User: The target is a deazaflavin-dependent oxidoreductase of the nitroreductase family, from Actinomycetes, possibly just one domain: MMKPLMPRSLARFNRVVTNRVQGVYAPYLPPFAMIVHRGRRSGREYRTPVTAFRSGGRLIVGLPYGRDADWVRNLLAEGRGGVERLGRVRRIGNPRVLTAADSAELPPPARLATRHMDILVADLED

The starting minibinder, 82 residues long, is: SLKDEIKEALRWLIKNKKYGLKEILEFMKEVAGVETDDEEEIVESAAEKLEKDPKFAVMFLMYLAAKLWLNNEIEEEILKNQ

This is the structural model for those sequences.
């Protein structure tokens, strides 16, 4: 099981992003996408911001808080969900959490990331 | 080596941009602490700093990949509406 990232690294990351953004852009559109998922008990739909990118027909999602987060469990239990970006929701299916052993299929940023965090991959439908 | 893997990821990000390369390079230059416009020098210097903090490095690389995806989609929407 991969550990969550340490708070110091997260704080350093936030400073770098803040310095760059405030110096050149005031971003009104953070690079987050929203995972649309359904609660296992409530049946309610939730939206959770994630750092993700598309590569090939797949959505690749970093899990800095690990695979045990509620939204990850919801997505895996349902076997499908959505990703919302720029006001549009796209369906995703076949969600799975990859380990370093599966990393060869990942593009380089995510492949390296599997050494330090869990990575979720899902198929973009349509 | 870790540095070589970081450089591969940085080069992948540069190669896979359609739009917003300037913004991506500015993030790399901020991490590297350099002002050069030479992409290979930026990559080398950024990787040199990033290998010293691997957890930060992977967060940074994933963030840039997400930013690249967003920038490409925004630009495609702008061009579609012109």
């Amino acid at each position: 099981m991969m550990k969550p990232l340490m708070p110091r690294s997260l704080a350093r990351f936030n400073r770098v992003v803040t310095n760059r953004v405030q110096g050149v852009y005031a971003p009104y559109l953070p690079p987050f996408a929203m995972i649309v998922h359904r609660g296992r008990r409530s049946g309610r739909e939730y939206r959770t911001p994630v750092t993700a990118f598309r590569s090939g027909g797949r959505l690749i999602v970093g899990l800095p808080y690990g695979r045990d987060a509620d939204w990850v469990r919801n997505l895996l239990a349902e076997g499908r969900g959505g990703v919302e970006r720029l006001g549009r929701v796209r369906r995703i299916g076949n969600p799975r959490v990859l380990t370093a052993a599966d990393s060869a299929e990942l593009p380089p940023p995510a492949r390296l990331a599997t050494r330090h965090m869990d990575i979720l991959v899902a198929d973009l439908e349509d | 080596s870790l540095k070589d893997e970081i450089k591969e990821a940085l080069r992948w990000l540069i190669k896979n941009k359609k739009y917003g390369l300037k913004e991506i390079l500015e993030f790399m230059k901020e991490v590297a602490g350099v002002e050069t416009d030479d992409e290979e020098e930026i990559v080398e210097s950024a990787a040199e700093k990033l290998e010293k903090d691997p957890k930060f490095a992977v967060m940074f690389l994933m963030y840039l990949a997400a930013k690249l995806w967003l920038n490409n989609e925004i630009e495609e929407e702008i061009l579609k509406n012109q």

Where does it sit?

Expert: Binder helices 1 and 4 cover the target's P108 to H116 stretch. Helix 4 continues across the target's F53 and P31 to R85 and L86, while helix 2 lies near the target's R20. Every structure and binding effect here is a computed estimate, with nothing measured.

User: The first trial swaps K55P, V58F and I74M into the binder. K55 touches target M6, V58 target L112, A113 and H116, and I74 target L86. What is the net effect on binding?

Expert: A predicted loss. Those contacts persist and F58 adds target R115, but binder A66 loses its backbone hydrogen bond to target R85. The ring may be too bulky, or proline may strain helix 4.

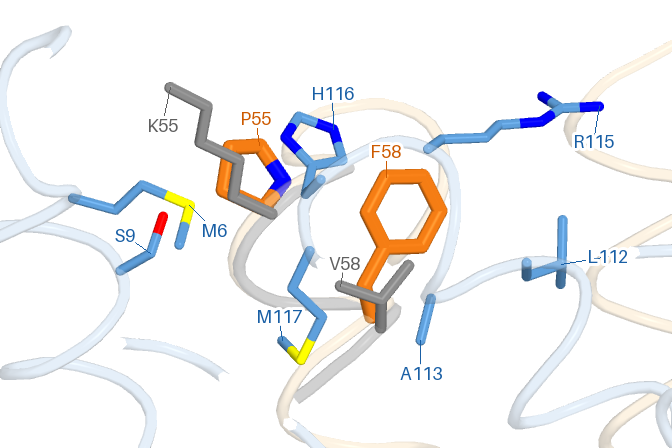
V58F and K55P near target M6, L112 and H116, with old side chains gray, new ones orange and target residues blue. Here and below, any dashes link polar atoms that lie close in one sampled model; only those that persist from model to model count as bonds in the text.

User: Assume A65G and E73V are introduced. A65 rests on target F53, and E73 grazes target R85 and L86. Is binding predicted to drop?

Expert: Yes, sharply. V73 settles against both its neighbors, but G65 scarcely reaches F53, and binder L61 leaves target P109. Glycine removes a packing methyl group and may loosen the helix.

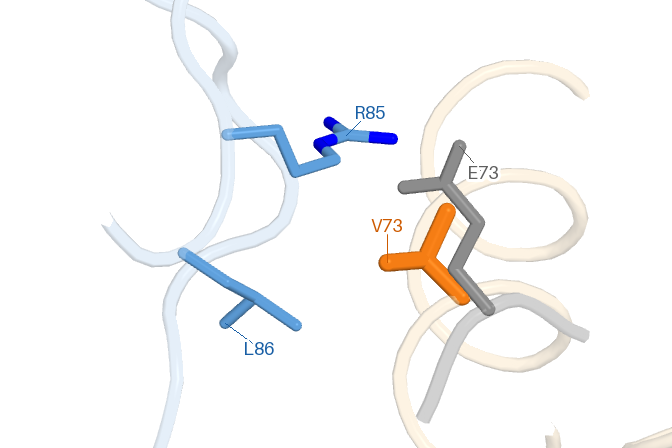
E73V beside target R85 and L86.

User: E5 touches target L112 and pairs with target R115, M59 meets target L5, and A65 meets target F53. Do E5R, M59I and A65V compromise binding relative to the parent sequence?

Expert: Yes, heavily, in the prediction. I59 and V65 keep their partners, and V65 adds target P109. But R5 puts a positive charge beside R115, probably turning attraction into repulsion.

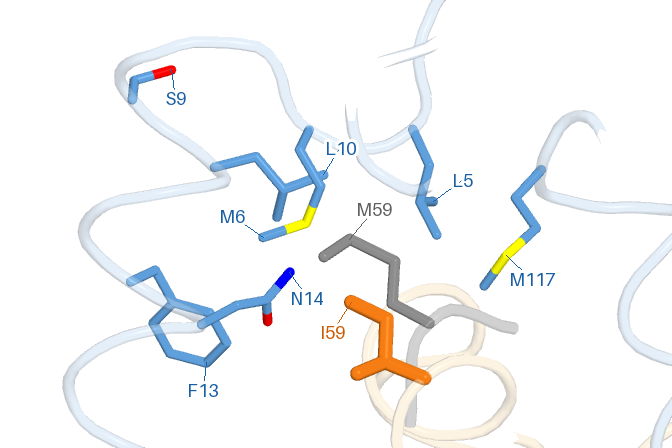
M59I near target L5, M6 and F13.

User: W12 lies against target F53 and P107 to P109, P54 grazes target H116, and V58 meets target L112, A113 and H116. What is the net effect of W12N, P54S and V58Y?

Expert: A large predicted loss. The variant cannot be placed reliably, so its contacts are unknown. Losing tryptophan's broad nonpolar face is a plausible cause, as is bulk at 58.

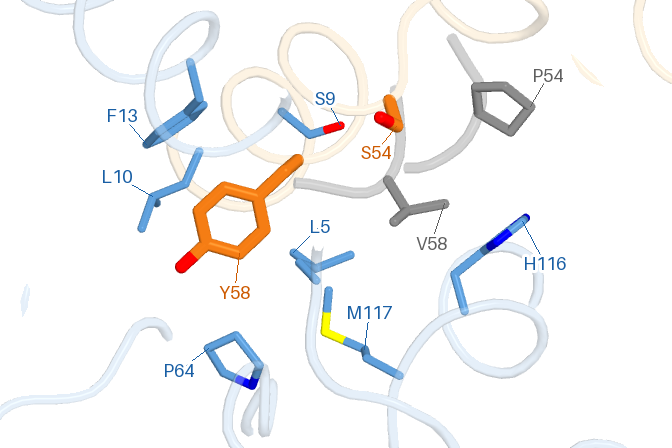
V58Y and P54S laid onto the earlier design's pose, near target H116 and M117.

User: Assume E23M, F56H and V58F. E23 brushes target R20, F56 contacts target R12 and F13, and V58 sits on target L112, A113 and H116. Is binding predicted to drop?

Expert: Yes, steeply. The binder shifts, M23 and H56 find no stable partner, and binder D53 loses its salt bridge to R12. F58 again adds target R115. Every variant with a ring at 58 has lost ground, which suggests limited room.

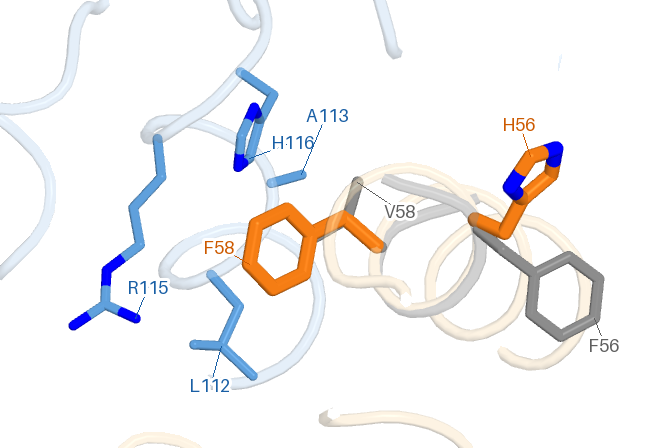
V58F and F56H, with the old binder laid onto the new pose, near target L112, R115 and H116.

User: Do K49V, A66R and L70M compromise binding? K49 skims target R12, A66 touches target P31 and hydrogen-bonds through its backbone to target R85, and L70 contacts target L29, P31, R85 and L86.

Expert: Yes, the predicted loss is large. R66 reaches target F32 and T51 instead, M70 only grazes R85, and binder Y63 and K67 both leave P31. A long side chain at 66 may prop the helix away from that loop.

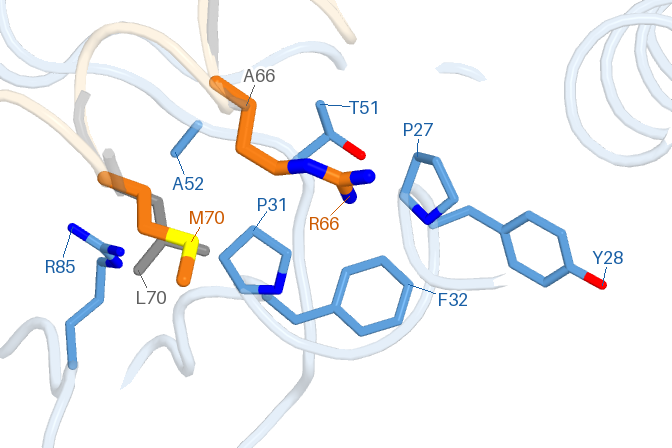
A66R and L70M near target P31, F32, T51 and R85.

User: What is the net effect of V58S, L61A and E77L? V58 touches target L112, A113 and H116, L61 touches target P109, and E77 has no regular partner.

Expert: A predicted gain, so this becomes the parent sequence. S58 hydrogen-bonds to H116 and the L112 backbone, A61 still meets P109, and L77 reaches target L86. Smaller side chains may seat the helix better, and leucine adds a nonpolar contact, but their contributions cannot be separated.

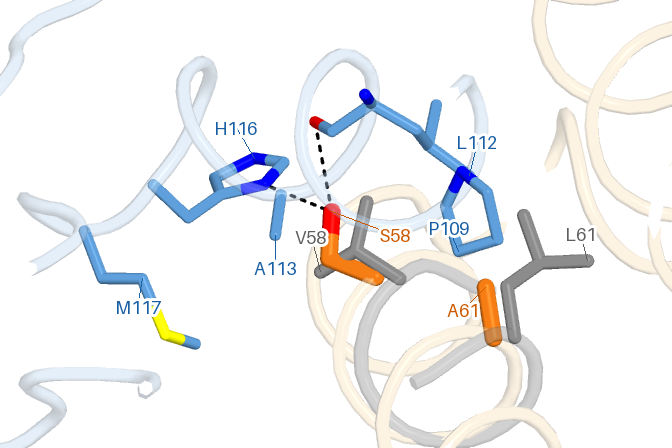
V58S and L61A against target P109, L112, A113 and H116.

User: Assume E8V, M62F and W69M. E8 touches target P108 and pairs with target R111. M62 meets target F53, A110 and A113, and W69 spans target A33, A52 to R54, L59 and R85. Is binding predicted to drop?

Expert: Yes, it is. F62 reaches further, to target T51, G62 and I119 among others, but V8 forfeits the salt bridge and M69 keeps only F53. The extra contacts at 62 seemingly cannot repay those losses, or reflect crowding.

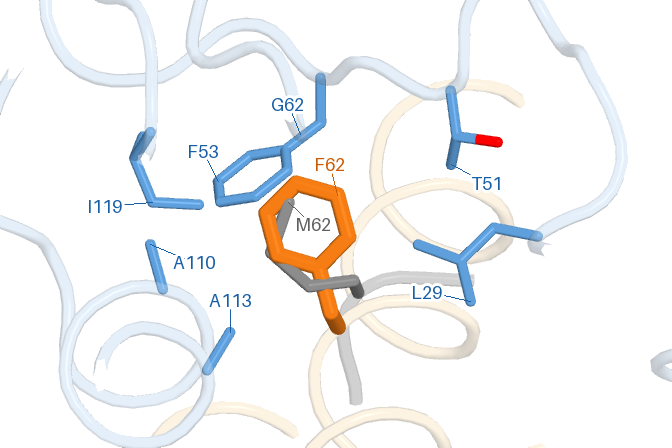
M62F among target T51, F53, A113 and I119.

User: E30 touches target V16, K55 touches target H116, and S58 hydrogen-bonds to target L112 and H116. Do E30K, K55E and S58V compromise binding?

Expert: No, predicted binding roughly matches the parent sequence, which stays. K30 grazes target R20, E55 keeps H116 and adds target L5, and V58 restores nonpolar contact. Neither the charges at 30 and 55 nor serine's hydrogen bonds appear essential.

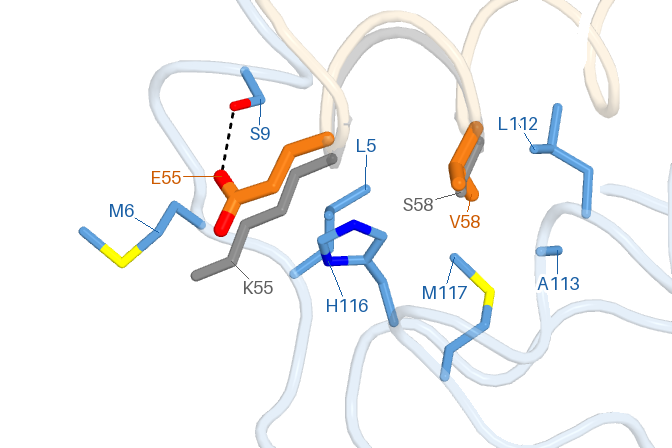
S58V and K55E near target L5, L112 and H116.

User: What is the net effect of M62E, L70I and L77F? M62 contacts target F53, A110 and A113, L70 target P31, R85 and L86, and L77 target L86.

Expert: A large predicted loss. E62 loses its packing partners, I70 trades P31 and L86 for target F32, and F77 has no lasting contact. Placing a carboxylate in the nonpolar pocket at 62 is probably costly.

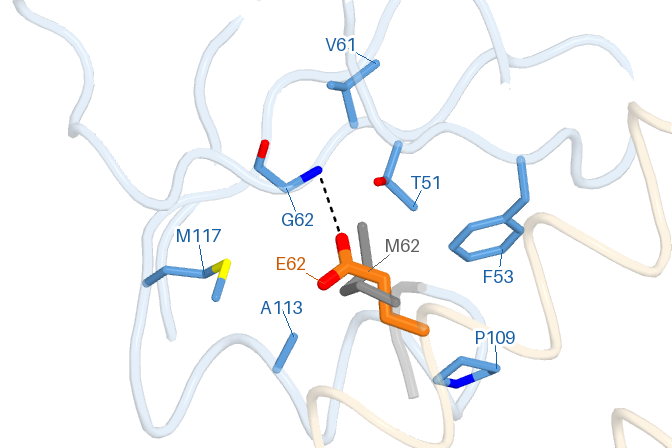
M62E near target T51, F53, G62 and M117.

User: Assume M59I, M62L and A66W. M59 has no steady partner, M62 lies on target F53, A110 and A113, and A66 on target P31. Is binding predicted to drop?

Expert: Yes, substantially, and the binder moves. I59 makes only glancing contact, and L62 exchanges F53 for target M117. W66 adds target F32, T51 and A52, yet binder Y63 and K67 leave P31, as with A66R. Bulk at 66 again looks like a wedge.

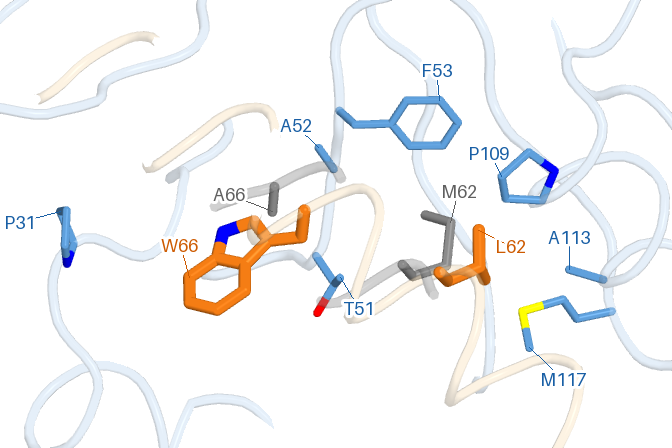
M62L and A66W near target P31, T51, F53 and M117.

User: F27 touches target V17, and K55 target H116. Do F27I and K55G compromise binding?

Expert: No, it is predicted to hold about level, so neither is kept. I27 contacts target Y25, with a backbone hydrogen bond, and binder E30 pairs with target R20, while G55 hardly reaches H116. This edge seems able to rearrange cheaply.

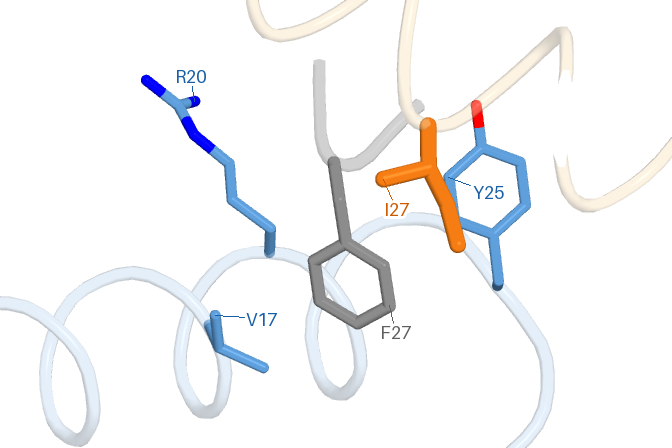
F27I near target V17, R20 and Y25.

User: What is the net effect of E26D, F27L and A61L? E26 has no consistent contact, F27 meets target V17, and A61 target P109.

Expert: Essentially none is predicted, and the parent sequence stands. D26 forms a salt bridge with target R20, L27 also touches R20, and L61 meets target L112. An exposed salt bridge may add little, and alanine at 61 seems optional.

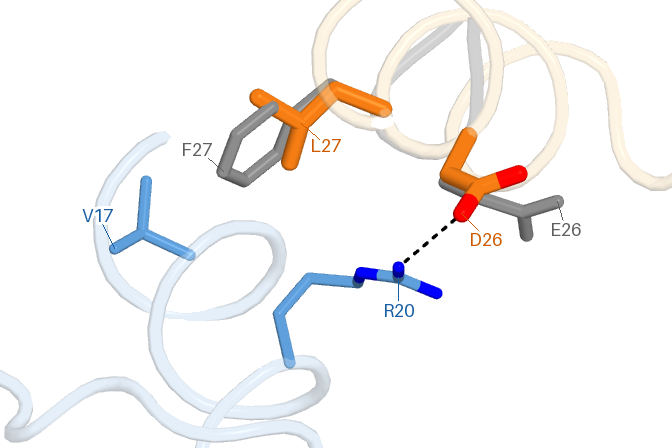
F27L and E26D near target V17 and R20.

User: Assume K49I and S58V. K49 is off the interface, and S58 hydrogen-bonds to target L112 and H116. Is binding predicted to drop?

Expert: No, it is predicted to stay level, leaving the parent sequence unchanged. I49 remains away from the target, and V58 rests on L112, H116 and neighboring A113. Valine and serine look interchangeable here, so serine alone is unlikely to explain the earlier gain.

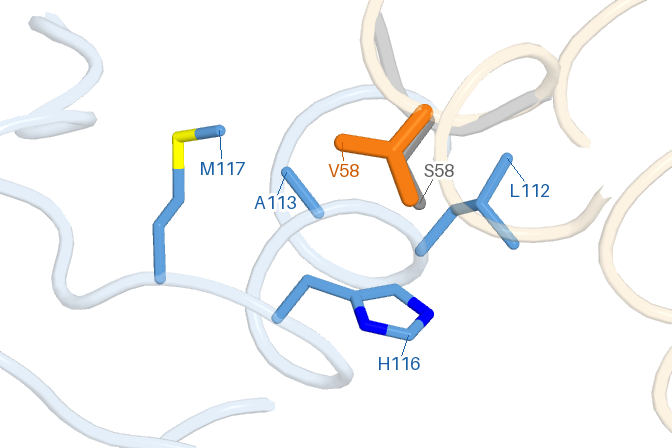
S58V against target L112, A113 and H116.

User: Do L2G, E26R and D53L compromise binding? L2 touches target R115, while E26 and D53 have no stable contacts.

Expert: No, the prediction is about equal, and none carries forward. No new side chain holds a target contact, though binder E5 regains target L112. These positions appear peripheral.

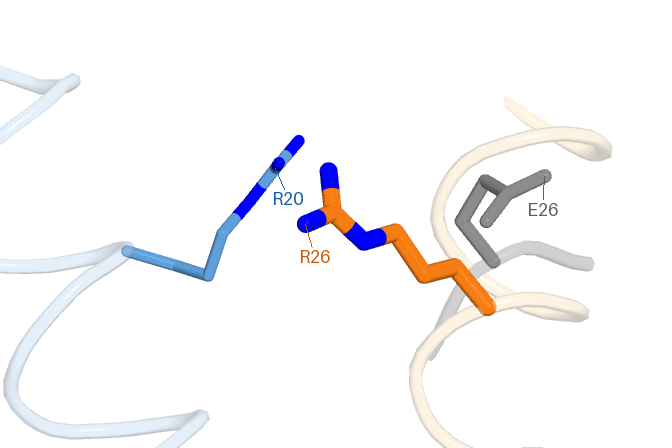
E26R near target R20.

User: F27 contacts target V17, and A65 target F53 and P109. What is the net effect of F27L and A65I?

Expert: A predicted loss. L27 loses contact and I65 adds target P107, but binder W12 leaves F53 and binder W69 leaves target A33. Since F27L was tolerated in another combination, the likelier cause is isoleucine crowding the tryptophans.

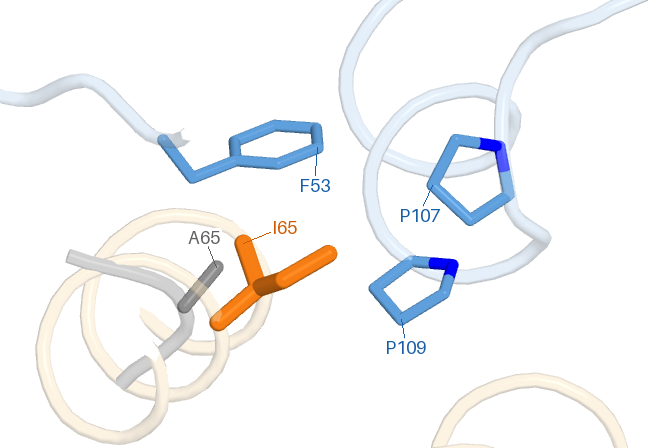
A65I against target F53, P107 and P109.

User: Assume A9G and E30R, where A9 touches target P108 and E30 target V16. Is binding predicted to drop?

Expert: Yes, it falls. The binder shifts, G9 only skims P108 and target P109, and R30 has no firm partner. A positive charge at 30 was tolerated before, which points tentatively to the lost methyl group and added flexibility at 9.

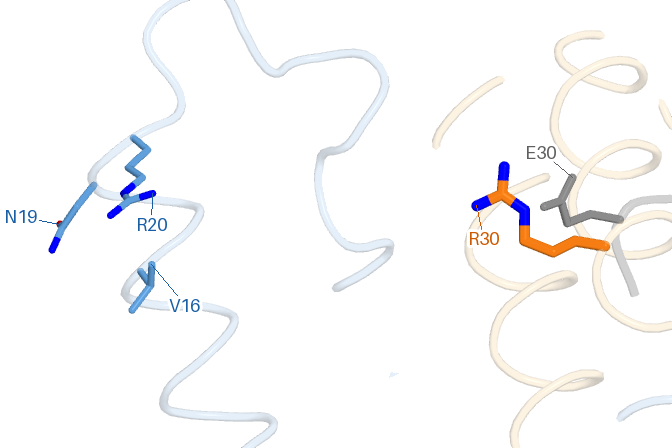
E30R near target V16, N19 and R20.

User: Do L2Y, A9F and K55T compromise binding? L2 meets target R115, A9 target P108, and K55 target H116.

Expert: Yes, severely, according to the prediction. Y2 and F9 both reach target L112, and T55 moves to target L5 and S9. The binder is displaced, and its L13 leaves target P109. A ring at 9 may be too big to let helix 1 lie close.

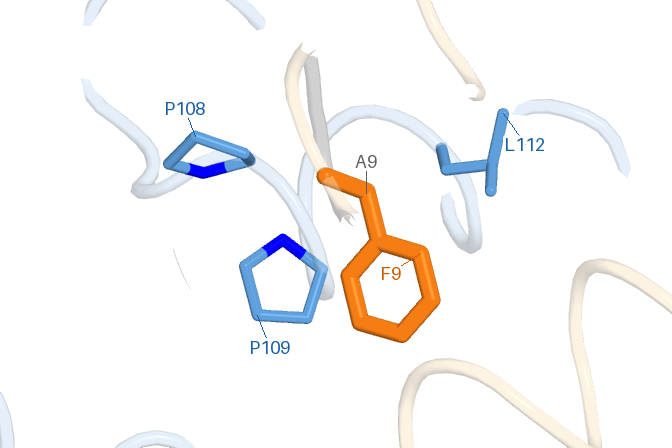
A9F against target P108, P109 and L112.

User: What is the net effect of L21D and F56R? L21 sits in a loop with no steady target contact, and F56 touches target F13.

Expert: A predicted gain, and both swaps join the parent sequence. D21 stays off the target, R56 merely brushes target R20, and binder F60 and Y63 leave F13. The contacts do not explain the improvement.

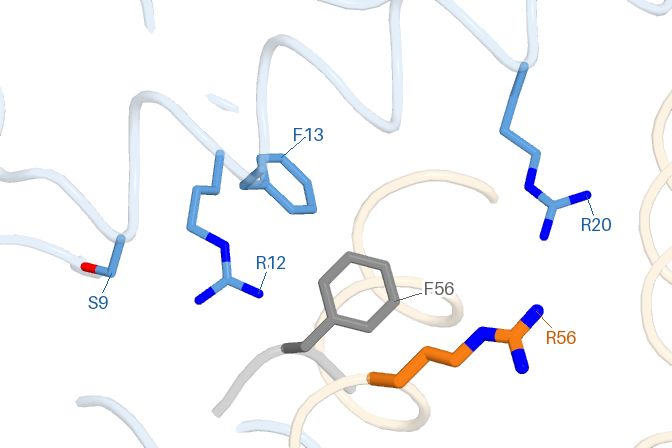
F56R near target R12, F13 and R20.

User: Which design is best overall?

Expert: The one carrying L21D, F56R, V58S, L61A and E77L. It is predicted to bind better than the start, with a confidently modelled interface: SLKDEIKEALRWLIKNKKYGDKEILEFMKEVAGVETDDEEEIVESAAEKLEKDPKRASMFAMYLAAKLWLNNEIEELILKNQ

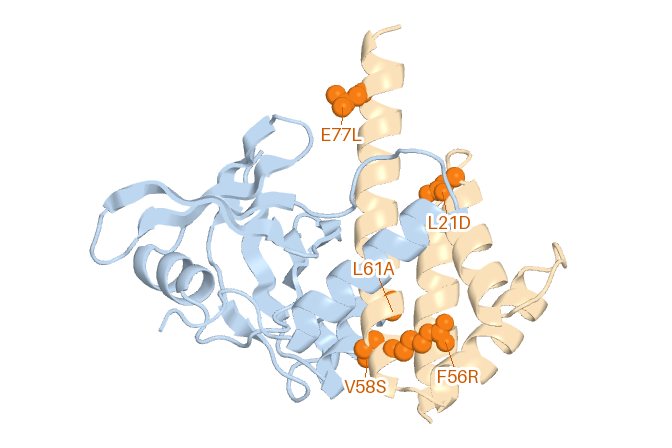
The final complex, target pale blue and binder pale orange, with side chains that differ from the start as orange spheres.

User: What does this target want from a binder?

Expert: The predictions favor a nonpolar core around target F53, P31 and P108 to A113, though every trial combines swaps, so single-position preferences are inferences. Binder W12 and W69 supply broad aromatic faces, M62 a flexible nonpolar chain, and L70 and L77 cover for target L86. Alanine suits binder positions 9, 65 and 66, where the helices lie close, and serine or valine suits 58. At the rim, acidic binder E5, E8 and E73 pair with target R115, R111 and R85 respectively, while binder positions 2, 26, 27, 30 and 55 appear tolerant.

The predictions disfavor rings at 58, larger side chains at 9, 65 or 66, glycine at 9 or 65, a charge at 62, a positive charge at 5, and shrinking either tryptophan.